The starting design is an antibody Fv modelled against a pyridoxamine 5'-phosphate oxidase family protein from Hymenobacteraceae, where it sits across glutamate-rich strands and the adjoining loops and helices.

Target: MLGELNQTQIDYVLRSQAVGRLGCCAGGQVYIVPITYVYEDPYIYGHTKEGLKVNMMRKNPHVCFEVDIIQNLANWQSVILQGEYEELSGQENQQALEIIKSRITPLLSSEFILPAASPDIHHSITASRLVRVSYRILINHKTGRYEKR

Starting design: VH: EVQLQESGPSLVKPSQTLSLTCSVTGDSIYIYRLSWIRKFPGNKLEYMGYILYKDHTYYHPSLKSRISITRDTSKNQHYLQLSSVTTEDTATYYCANRRLEYWGEGTLVTVSA VL: DIVLTQSPATLSVTPGDSVSLSCRASQSVGHRLHWYQQKSHESPRLLIKYADILASGIPSRFSGSGSGTDFTLSINSVETEDFGMYFCQQRYKPPYTFGGGTKLEIK

Co-folded model of the target and the binder:
Amino acid sequence: MLGELNQTQIDYVLRSQAVGRLGCCAGGQVYIVPITYVYEDPYIYGHTKEGLKVNMMRKNPHVCFEVDIIQNLANWQSVILQGEYEELSGQENQQALEIIKSRITPLLSSEFILPAASPDIHHSITASRLVRVSYRILINHKTGRYEKR
Amino acid sequence: EVQLQESGPSLVKPSQTLSLTCSVTGDSIYIYRLSWIRKFPGNKLEYMGYILYKDHTYYHPSLKSRISITRDTSKNQHYLQLSSVTTEDTATYYCANRRLEYWGEGTLVTVSA
Amino acid sequence: DIVLTQSPATLSVTPGDSVSLSCRASQSVGHRLHWYQQKSHESPRLLIKYADILASGIPSRFSGSGSGTDFTLSINSVETEDFGMYFCQQRYKPPYTFGGGTKLEIK
């Protein structure tokens, strides 16, 4: 059976996942990358280093975001969002970091570290001395589809 | 396209509350993230504050005790209130989106006895 | 508060000249510095975002450069429509502050 997800089902897909695909477009170039995210309606929150996607979203803040749950080719749910990129600073940046930290840590209990117990993960975090950006996407439209057999 | 338009009284007496309205036409997504900016005599600009989707606000620290930014999404309007005004609040007031890409025409407000 | 100091305060030029306007921040703002133009009796217009990204609809004779504390707005071959006030703004740390402006005027 193919169908459309209702808002409650869309919210469950968004809250249950930690990685989605962010699409951005500037100057005719399209770029899609996986991002670690937190959904807190009406926002998708993320934290990243400066680079191509940040530069593209600074040029054109209109973005697309997709997240899914795929068990097999006949059983899946997919959510697509349209929204607008917002770069955070000051107190909003601190609030976003706390939201991300509080939500991602429980989901990644063995993977995400704040103490210095795992050199690889801790080294990645300390290497974030590169310029990093907290951002959010204001969601203006949500749609979802599914197949179930 | 979006169009922003400020409205309100052009003259306010000291100690009163300055109240302005920003009307949004066109793309209604901009009703969710508007800012207020003012320009003083002498070309000094001040970013007064903004309101976000869930009514979360930011206010300039020097204005925090006197400023209120609110909205009515059913009317596509944002509101600025600045209480206890003095002649130092005489300025041209603008509404704009949060990224300051789209500005209203501005409205001059004079605070005078 | 982050103070933005613009120089010169006034710049008098002939159409066709190329000019550079300076904005200096009291502390690093990374790339989160923006430039606006305001002509008489008009609202400000965004020219440059994030130090060096040309805003939509802005002629290519405008460009921006710099990062950290020192920023430059350049106008290659000034046109008569370019005269007016130019402001820089940082959106790195609240309160989001503007520079005092540079007036570009006809010589």
């Amino acid at each position: 059976m193919l169908g459309e997800l209702n808002q409650t089902q869309i919210d469950y897909v968004l809250r249950s996942q930690a990685v989605g695909r962010l699409g951005c477009c500037a100057g005719g170039q399209v770029y899609i990358v996986p991002i670690t995210y937190v959904y807190e309606d009406p926002y998708i929150y993320g934290h990243t280093k400066e680079g191509l996607k940040v530069n593209m979203m600074r040029k054109n803040p209109h973005v697309c975001f997709e997240v899914d749950i795929i068990q097999n080719l006949a059983n899946w749910q997919s959510v697509i969002l349209q929204g607008e990129y917002e770069e955070l600073s000051g107190q909003e940046n601190q609030q976003a970091l706390e939201i991300i930290k509080s939500r991602i840590t429980p989901l990644l209990s063995s993977e995400f570290i704040l103490p210095a117990a795992s050199p690889d993960i801790h080294h990645s975090i300390t290497a974030s001395r590169l310029v990093r950006v907290s951002y959010r996407i204001l969601i203006n439209h949500k749609t979802g589809r599914y197949e179930k057999r | 396209e979006v169009q922003l338009q400020e409205s309100g009284p052009s003259l306010v007496k000291p100690s009163q509350t300055l109240s302005l309205t920003c009307s949004v036409t066109g793309d209604s997504i901009y009703i969710y993230r508007l800012s207020w900016i003012r320009k003083f005599p002498g070309n000094k600009l001040e970013y007064m504050g903004y309101i976000l989707y869930k009514d979360h606000t930011y206010y300039h620290p020097s204005l925090k005790s006197r400023i209120s930014i609110t909205r009515d999404t059913s009317k596509n309007q944002h509101y600025l209130q600045l209480s206890s005004v003095t002649t130092e609040d005489t300025a041209t007031y603008y509404c704009a989106n949060r990224r300051l890409e789209y500005w209203g025409e501005g409205t001059l407000v004079t605070v005078s006895a | 508060d982050i103070v933005l100091t613009q120089s010169p305060a006034t710049l008098s030029v002939t159409p066709g000249d190329s000019v550079s306007l300076s904005c200096r921040a009291s502390q690093s703002v990374g790339h989160r510095l923006h430039w606006y133009q305001q002509k008489s009796h008009e609202s400000p217009r965004l020219l440059i975002k994030y130090a060096d990204i040309l805003a939509s609809g802005i002629p290519s004779r405008f460009s921006g450069s710099g990062s950290g504390t020192d920023f430059t707005l350049s106008i290659n071959s000034v046109e008569t429509e370019d005269f007016g006030m130019y402001f820089c703004q940082q959106r790195y740390k609240p309160p989001y502050t503007f520079g005092g402006g540079t007036k570009l005027e006809i010589k």

Numbering is sequential along each chain; binder residues carry VH or VL, and unprefixed residues are the target's. VH R33, VH R98, VH R99 and VL R32 form salt bridges with an acidic stretch comprising E84, E86, E87 and E92. On either side, VH Y53 rests against P42 and Y43, while VL K49, VL Y50 and VL I53 together cover R58 and K59. All structures and binding changes are computed, not measured in the laboratory.

## Variant 1

VL R32K shortens an arginine that pairs with E87 and hydrogen-bonds to the L88 backbone, near the like-charged R58. VL R91N replaces one that only grazes S89. Predicted affinity falls, and the starting design is retained. No reliable pose emerges, so contacts cannot explain the loss.

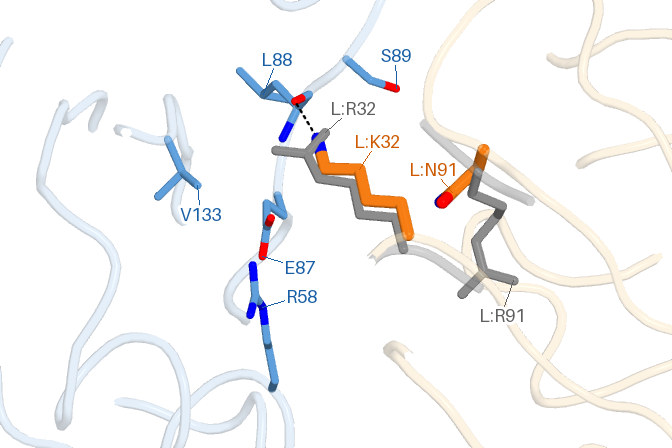
VL R32K and VL R91N near R58, E87, L88 and S89, with old side chains gray, new ones orange and target residues blue. Each close-up shows one of several predicted models, with close polar atoms joined by dashes; a bond that most other predictions lack is treated as absent in the text.

## Variant 2

VH R33Q removes a charge that pairs with E84 and E86 beside L138, and VL P94E replaces a proline lying against G90. The pair is predicted to improve binding and is carried forward. VH Q33 hydrogen-bonds to Y43 and E86, while VL E94 bonds to the Q91 backbone despite the nearby E92. These bonds may outweigh the lost salt bridges, though neither mutation can be credited alone.

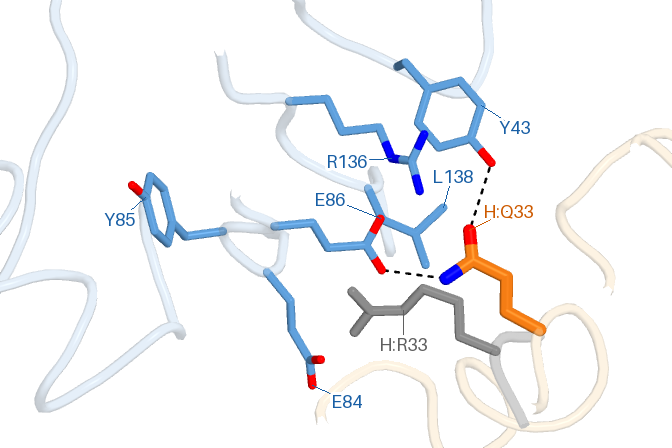
VH R33Q among Y43, E84, E86 and L138.

## Variant 3

VH L52I alters a contact with E92 and R136, VH Y58F a marginal one with Q91, and VL Y50R a ring lying against R58 and E87. Predicted affinity falls sharply, leaving variant 2 the best design so far. The binder cannot be placed with confidence. Repulsion between VL R50 and R58 is one possible cause.

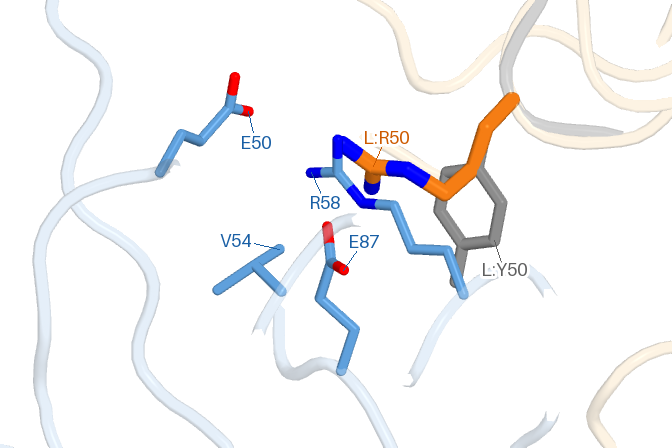
VL Y50R near R58 and E87, with the variant laid onto the earlier design's pose.

## Variant 4

VH Y58E puts an acid where tyrosine brushes Q91. VL K49W replaces a framework lysine that hydrogen-bonds to the backbone of R58 and K59. The combination is predicted to impair binding severely and is discarded. Its pose is uncertain, but a rigid indole may be unable to reach the carbonyls available to a flexible lysine.

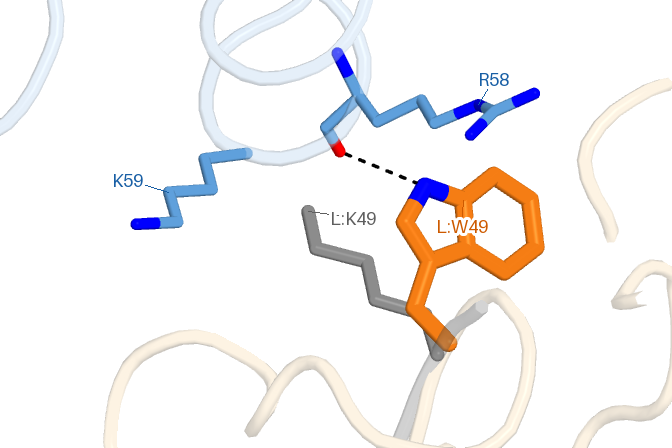
VL K49W beside R58 and K59.

## Variant 5

In CDR-L3, VL R91Y changes the residue grazing S89, and VL E94T shortens the glutamate that contacts G90 and the Q91 backbone. Predicted affinity falls, so variant 2 stands. VL Y91 only skims E87 and S89, and VL T94 has no stable contact. Loss of the Q91 hydrogen bond plausibly contributes.

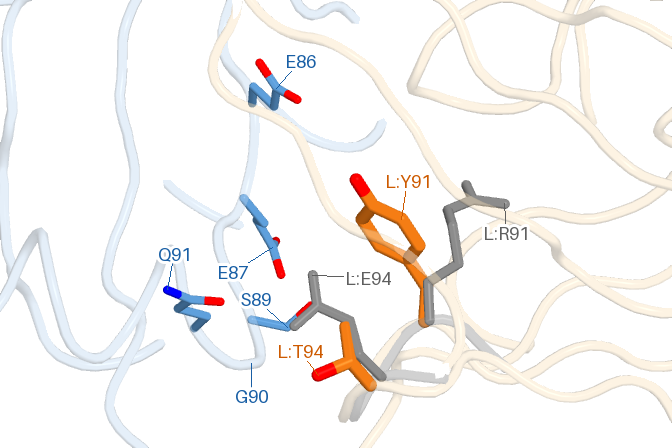
VL E94T and VL R91Y near E87, S89, G90 and Q91.

## Variant 6

VH R98N replaces the salt-bridge partner of E92, VL Y50W enlarges the ring against R58 and E87, and VL E94H replaces the glutamate bonded to Q91. Together they are predicted to impair binding, and none is kept. VL W50 preserves the packing, but VH N98 and VL H94 hardly reach the target, suggesting that the missing polar contacts matter.

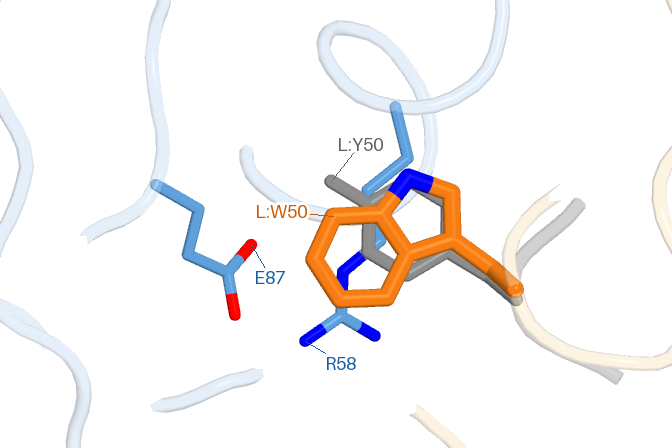
VL Y50W against R58 and E87.

## Variant 7

VH H56L changes a CDR-H2 residue with no persistent contact, and VL R32K revisits the arginine that engages E87 and L88 near R58. Predicted affinity rises over variant 2, making this the best design so far. VL K32 keeps both partners, adds a hydrogen bond to S89 as VL Y96 loses its own, and no longer crowds the charge of R58. VH L56 merely brushes Q95. Reduced repulsion may help, although the mutations are not separated.

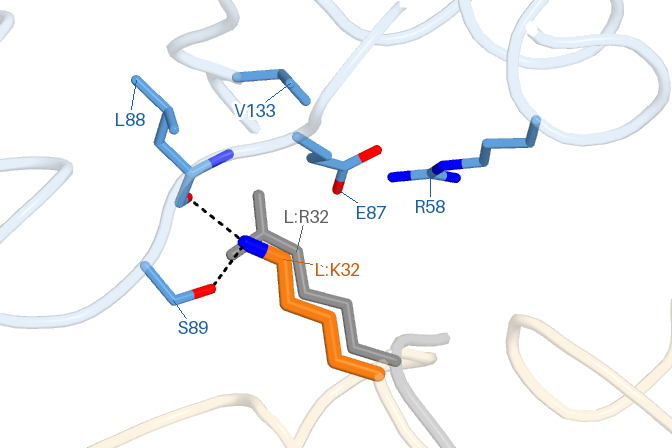
VL R32K among R58, E87, L88 and S89.

## Variant 8

VH R98Y replaces the arginine paired with E92 and close to R136, while VL Y96F removes a hydroxyl at the edge of S89 and E92. Predicted affinity is essentially unchanged, and variant 7 is retained. Both new rings make only glancing contact. VH R99 gains a salt bridge with E86, perhaps offsetting the one lost at E92.

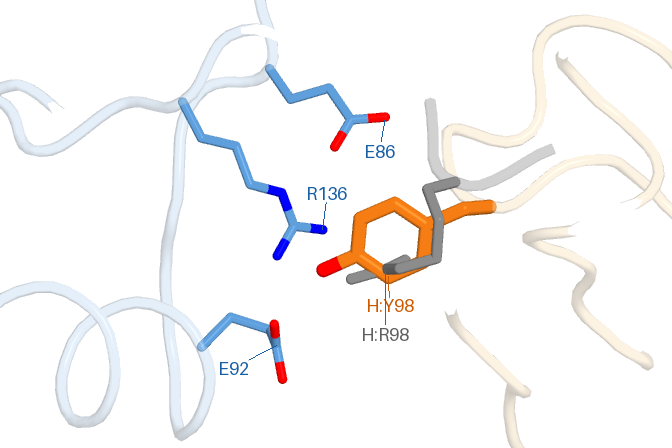
VH R98Y near E86, E92 and R136.

## Variant 9

VH L52D puts an acid where leucine lies against E92, and VH Y53L replaces a ring covering D41, P42 and Y43. These mutations are predicted to improve binding, and both are kept. VH L53 packs against only P42, and VH D52 sits near the like-charged E92, so local contacts do not explain the gain. It may be indirect, since VH Q33 now bonds to R136 and VH R98 regains a salt bridge with E86.

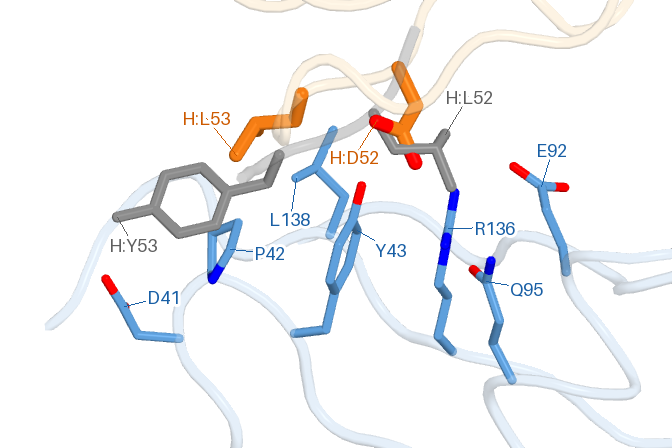
VH Y53L and VH L52D near P42, Y43, E92 and R136.

## Variant 10

VH I29L reshapes a side chain resting on E84 and L138, and VL I53V trims one resting on R58 and K59. Predicted binding stays about level, so variant 9 remains the best design so far. VH L29 touches L138 and N140, and VL V53 keeps both partners, consistent with tolerance for similar aliphatic residues.

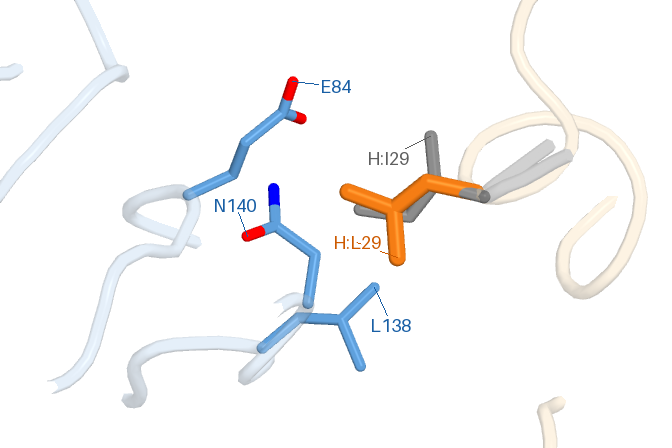
VH I29L beside E84, L138 and N140.

## Variant 11

VH K54R extends a residue lying against Y43, VL H31S shrinks one skimming E50 and R58, and VL R91N replaces one whose backbone now bonds to S89. Predicted affinity rises, and all three carry forward. VH R54 forms a salt bridge with E40, bonds to the D41 backbone and packs against P42 and Y43, while both VL positions keep their contacts. Arginine's reach toward this acidic turn is a likely, though unisolated, contributor.

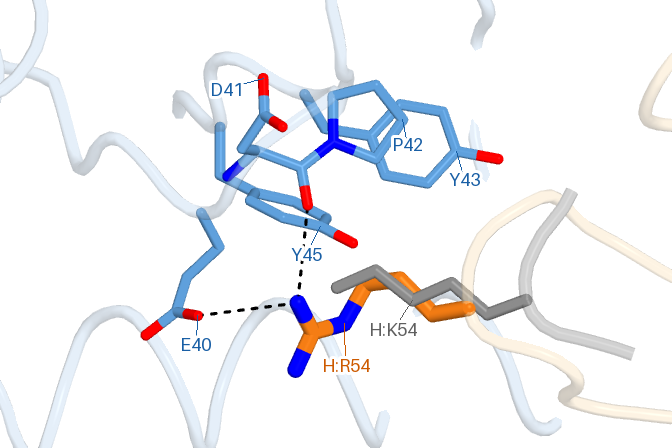
VH K54R at E40, D41, P42 and Y43.

## Variant 12

VH I29Q makes the contact with E84 and L138 polar, VH R54F removes the charge paired with E40, and VL K49E reverses the charge facing the R58 and K59 backbone. Predicted affinity falls steeply, and variant 11 stands. VH F54 still covers P42 and Y43 but loses its polar bonds, while VH Q29 and VL E49 scarcely make contact. Neither phenylalanine nor glutamate can replace a cationic hydrogen-bond donor, which probably accounts for part of the loss.

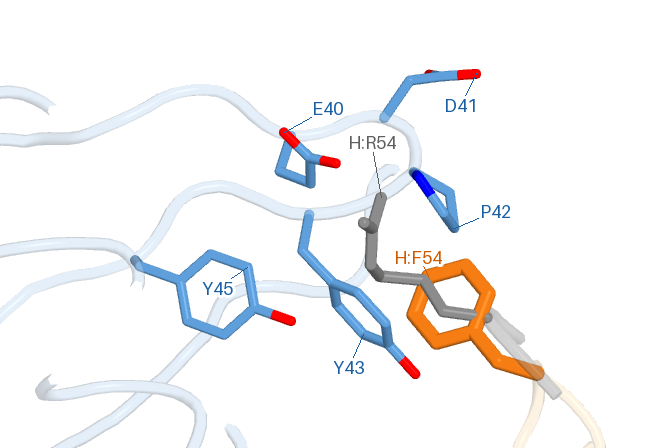
VH R54F at E40, D41, P42 and Y43.

## Variant 13

VH I29P alone replaces the CDR-H1 isoleucine against E84 and L138. Predicted affinity holds roughly steady, and the mutation is not kept. Proline touches L138 and N140, and VH Y30 loses its hydrogen bond to E84. A modest nonpolar contact with L138 appears sufficient here.

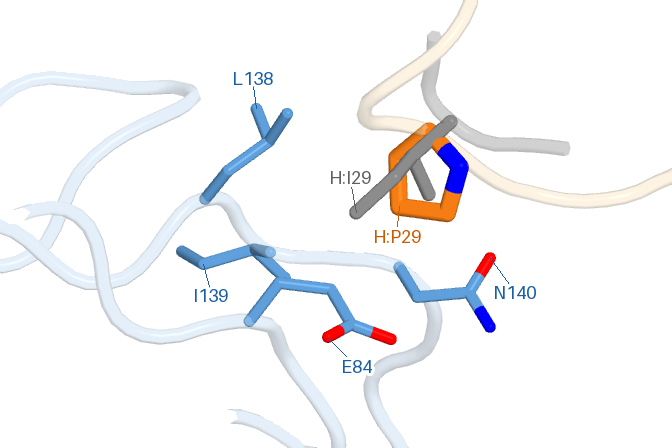
VH I29P beside E84, L138 and N140.

## Variant 14

VH L53F enlarges a leucine against P42, Y43 and L138, and VH L56F one now against Q91 and E92. VL E94L removes the carboxylate bonded to the Q91 backbone. The set is predicted to impair binding greatly and is dropped. VH F53 loses its backbone bond to Y43, VH F56 has no lasting contact, and VL L94 only grazes Q91. The bulkier rings may unseat CDR-H2, compounding the lost bond at Q91.

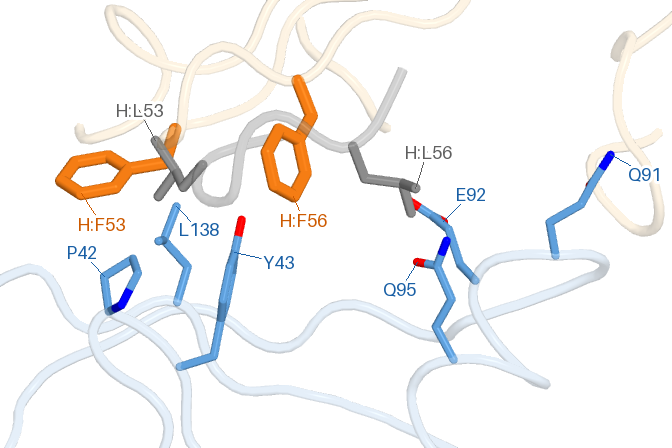
VH L53F and VH L56F near P42, Y43, Q91, E92 and L138.

## Variant 15

VH Y30T replaces a tyrosine that lies against E84 and hydrogen-bonds to it. Relative to variant 11, predicted affinity rises, and the mutation is kept. Threonine still touches E84 but without the bond, and VH L53 loses contact with L138. The contacts do not explain this gain.

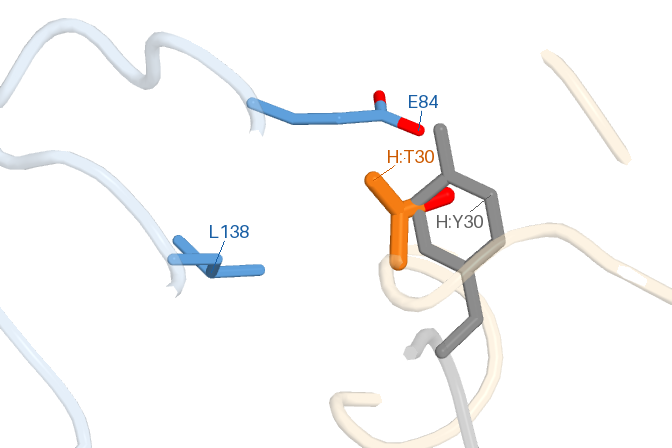
VH Y30T beside E84 and L138.

## The final design and the target's preferences

Variant 15 is the best design overall, with a confidently modelled interface and predicted binding far better than at the start. It carries Y30T, R33Q, L52D, Y53L, K54R and H56L in VH, and H31S, R32K, R91N and P94E in VL.

Final design: VH: EVQLQESGPSLVKPSQTLSLTCSVTGDSITIYQLSWIRKFPGNKLEYMGYIDLRDLTYYHPSLKSRISITRDTSKNQHYLQLSSVTTEDTATYYCANRRLEYWGEGTLVTVSA VL: DIVLTQSPATLSVTPGDSVSLSCRASQSVGSKLHWYQQKSHESPRLLIKYADILASGIPSRFSGSGSGTDFTLSINSVETEDFGMYFCQQNYKEPYTFGGGTKLEIK

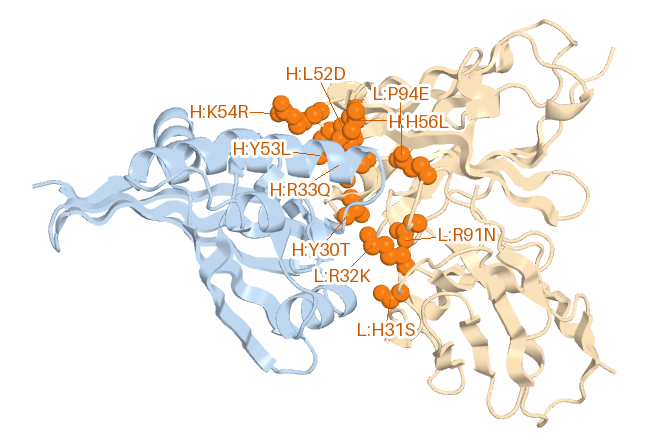
The final complex, with the target pale blue, the binder pale orange and side chains that differ from the start as orange spheres.

The predictions favor positive charges matched to individual glutamates: VH R54 with E40, VH R99 with E84 and VL K32 with E87. VH R98 pairs with E92 but appears more replaceable. The surface also offers partners for neutral and acidic groups: VH Q33 links Y43, E86 and R136, VH D52 ends up paired with R136, and VL E94 bonds to the Q91 backbone. At the helix bearing R58, the favored arrangement is a backbone-bonding lysine at VL 49 beside an aromatic ring at VL 50. Compact side chains complete the interface, with threonine at VH 30, leucines at VH 53 and VH 56, and a nonpolar residue at VH 29 over L138.

The predictions disfavor replacing VL K49 or VL E94, placing arginine at VL 50, and introducing phenylalanine at VH 53, VH 54 or VH 56, although each warning rests on combined mutations. Context matters too: VL R32K and VL R91N together lower predicted affinity in the starting design, yet both belong to the final one.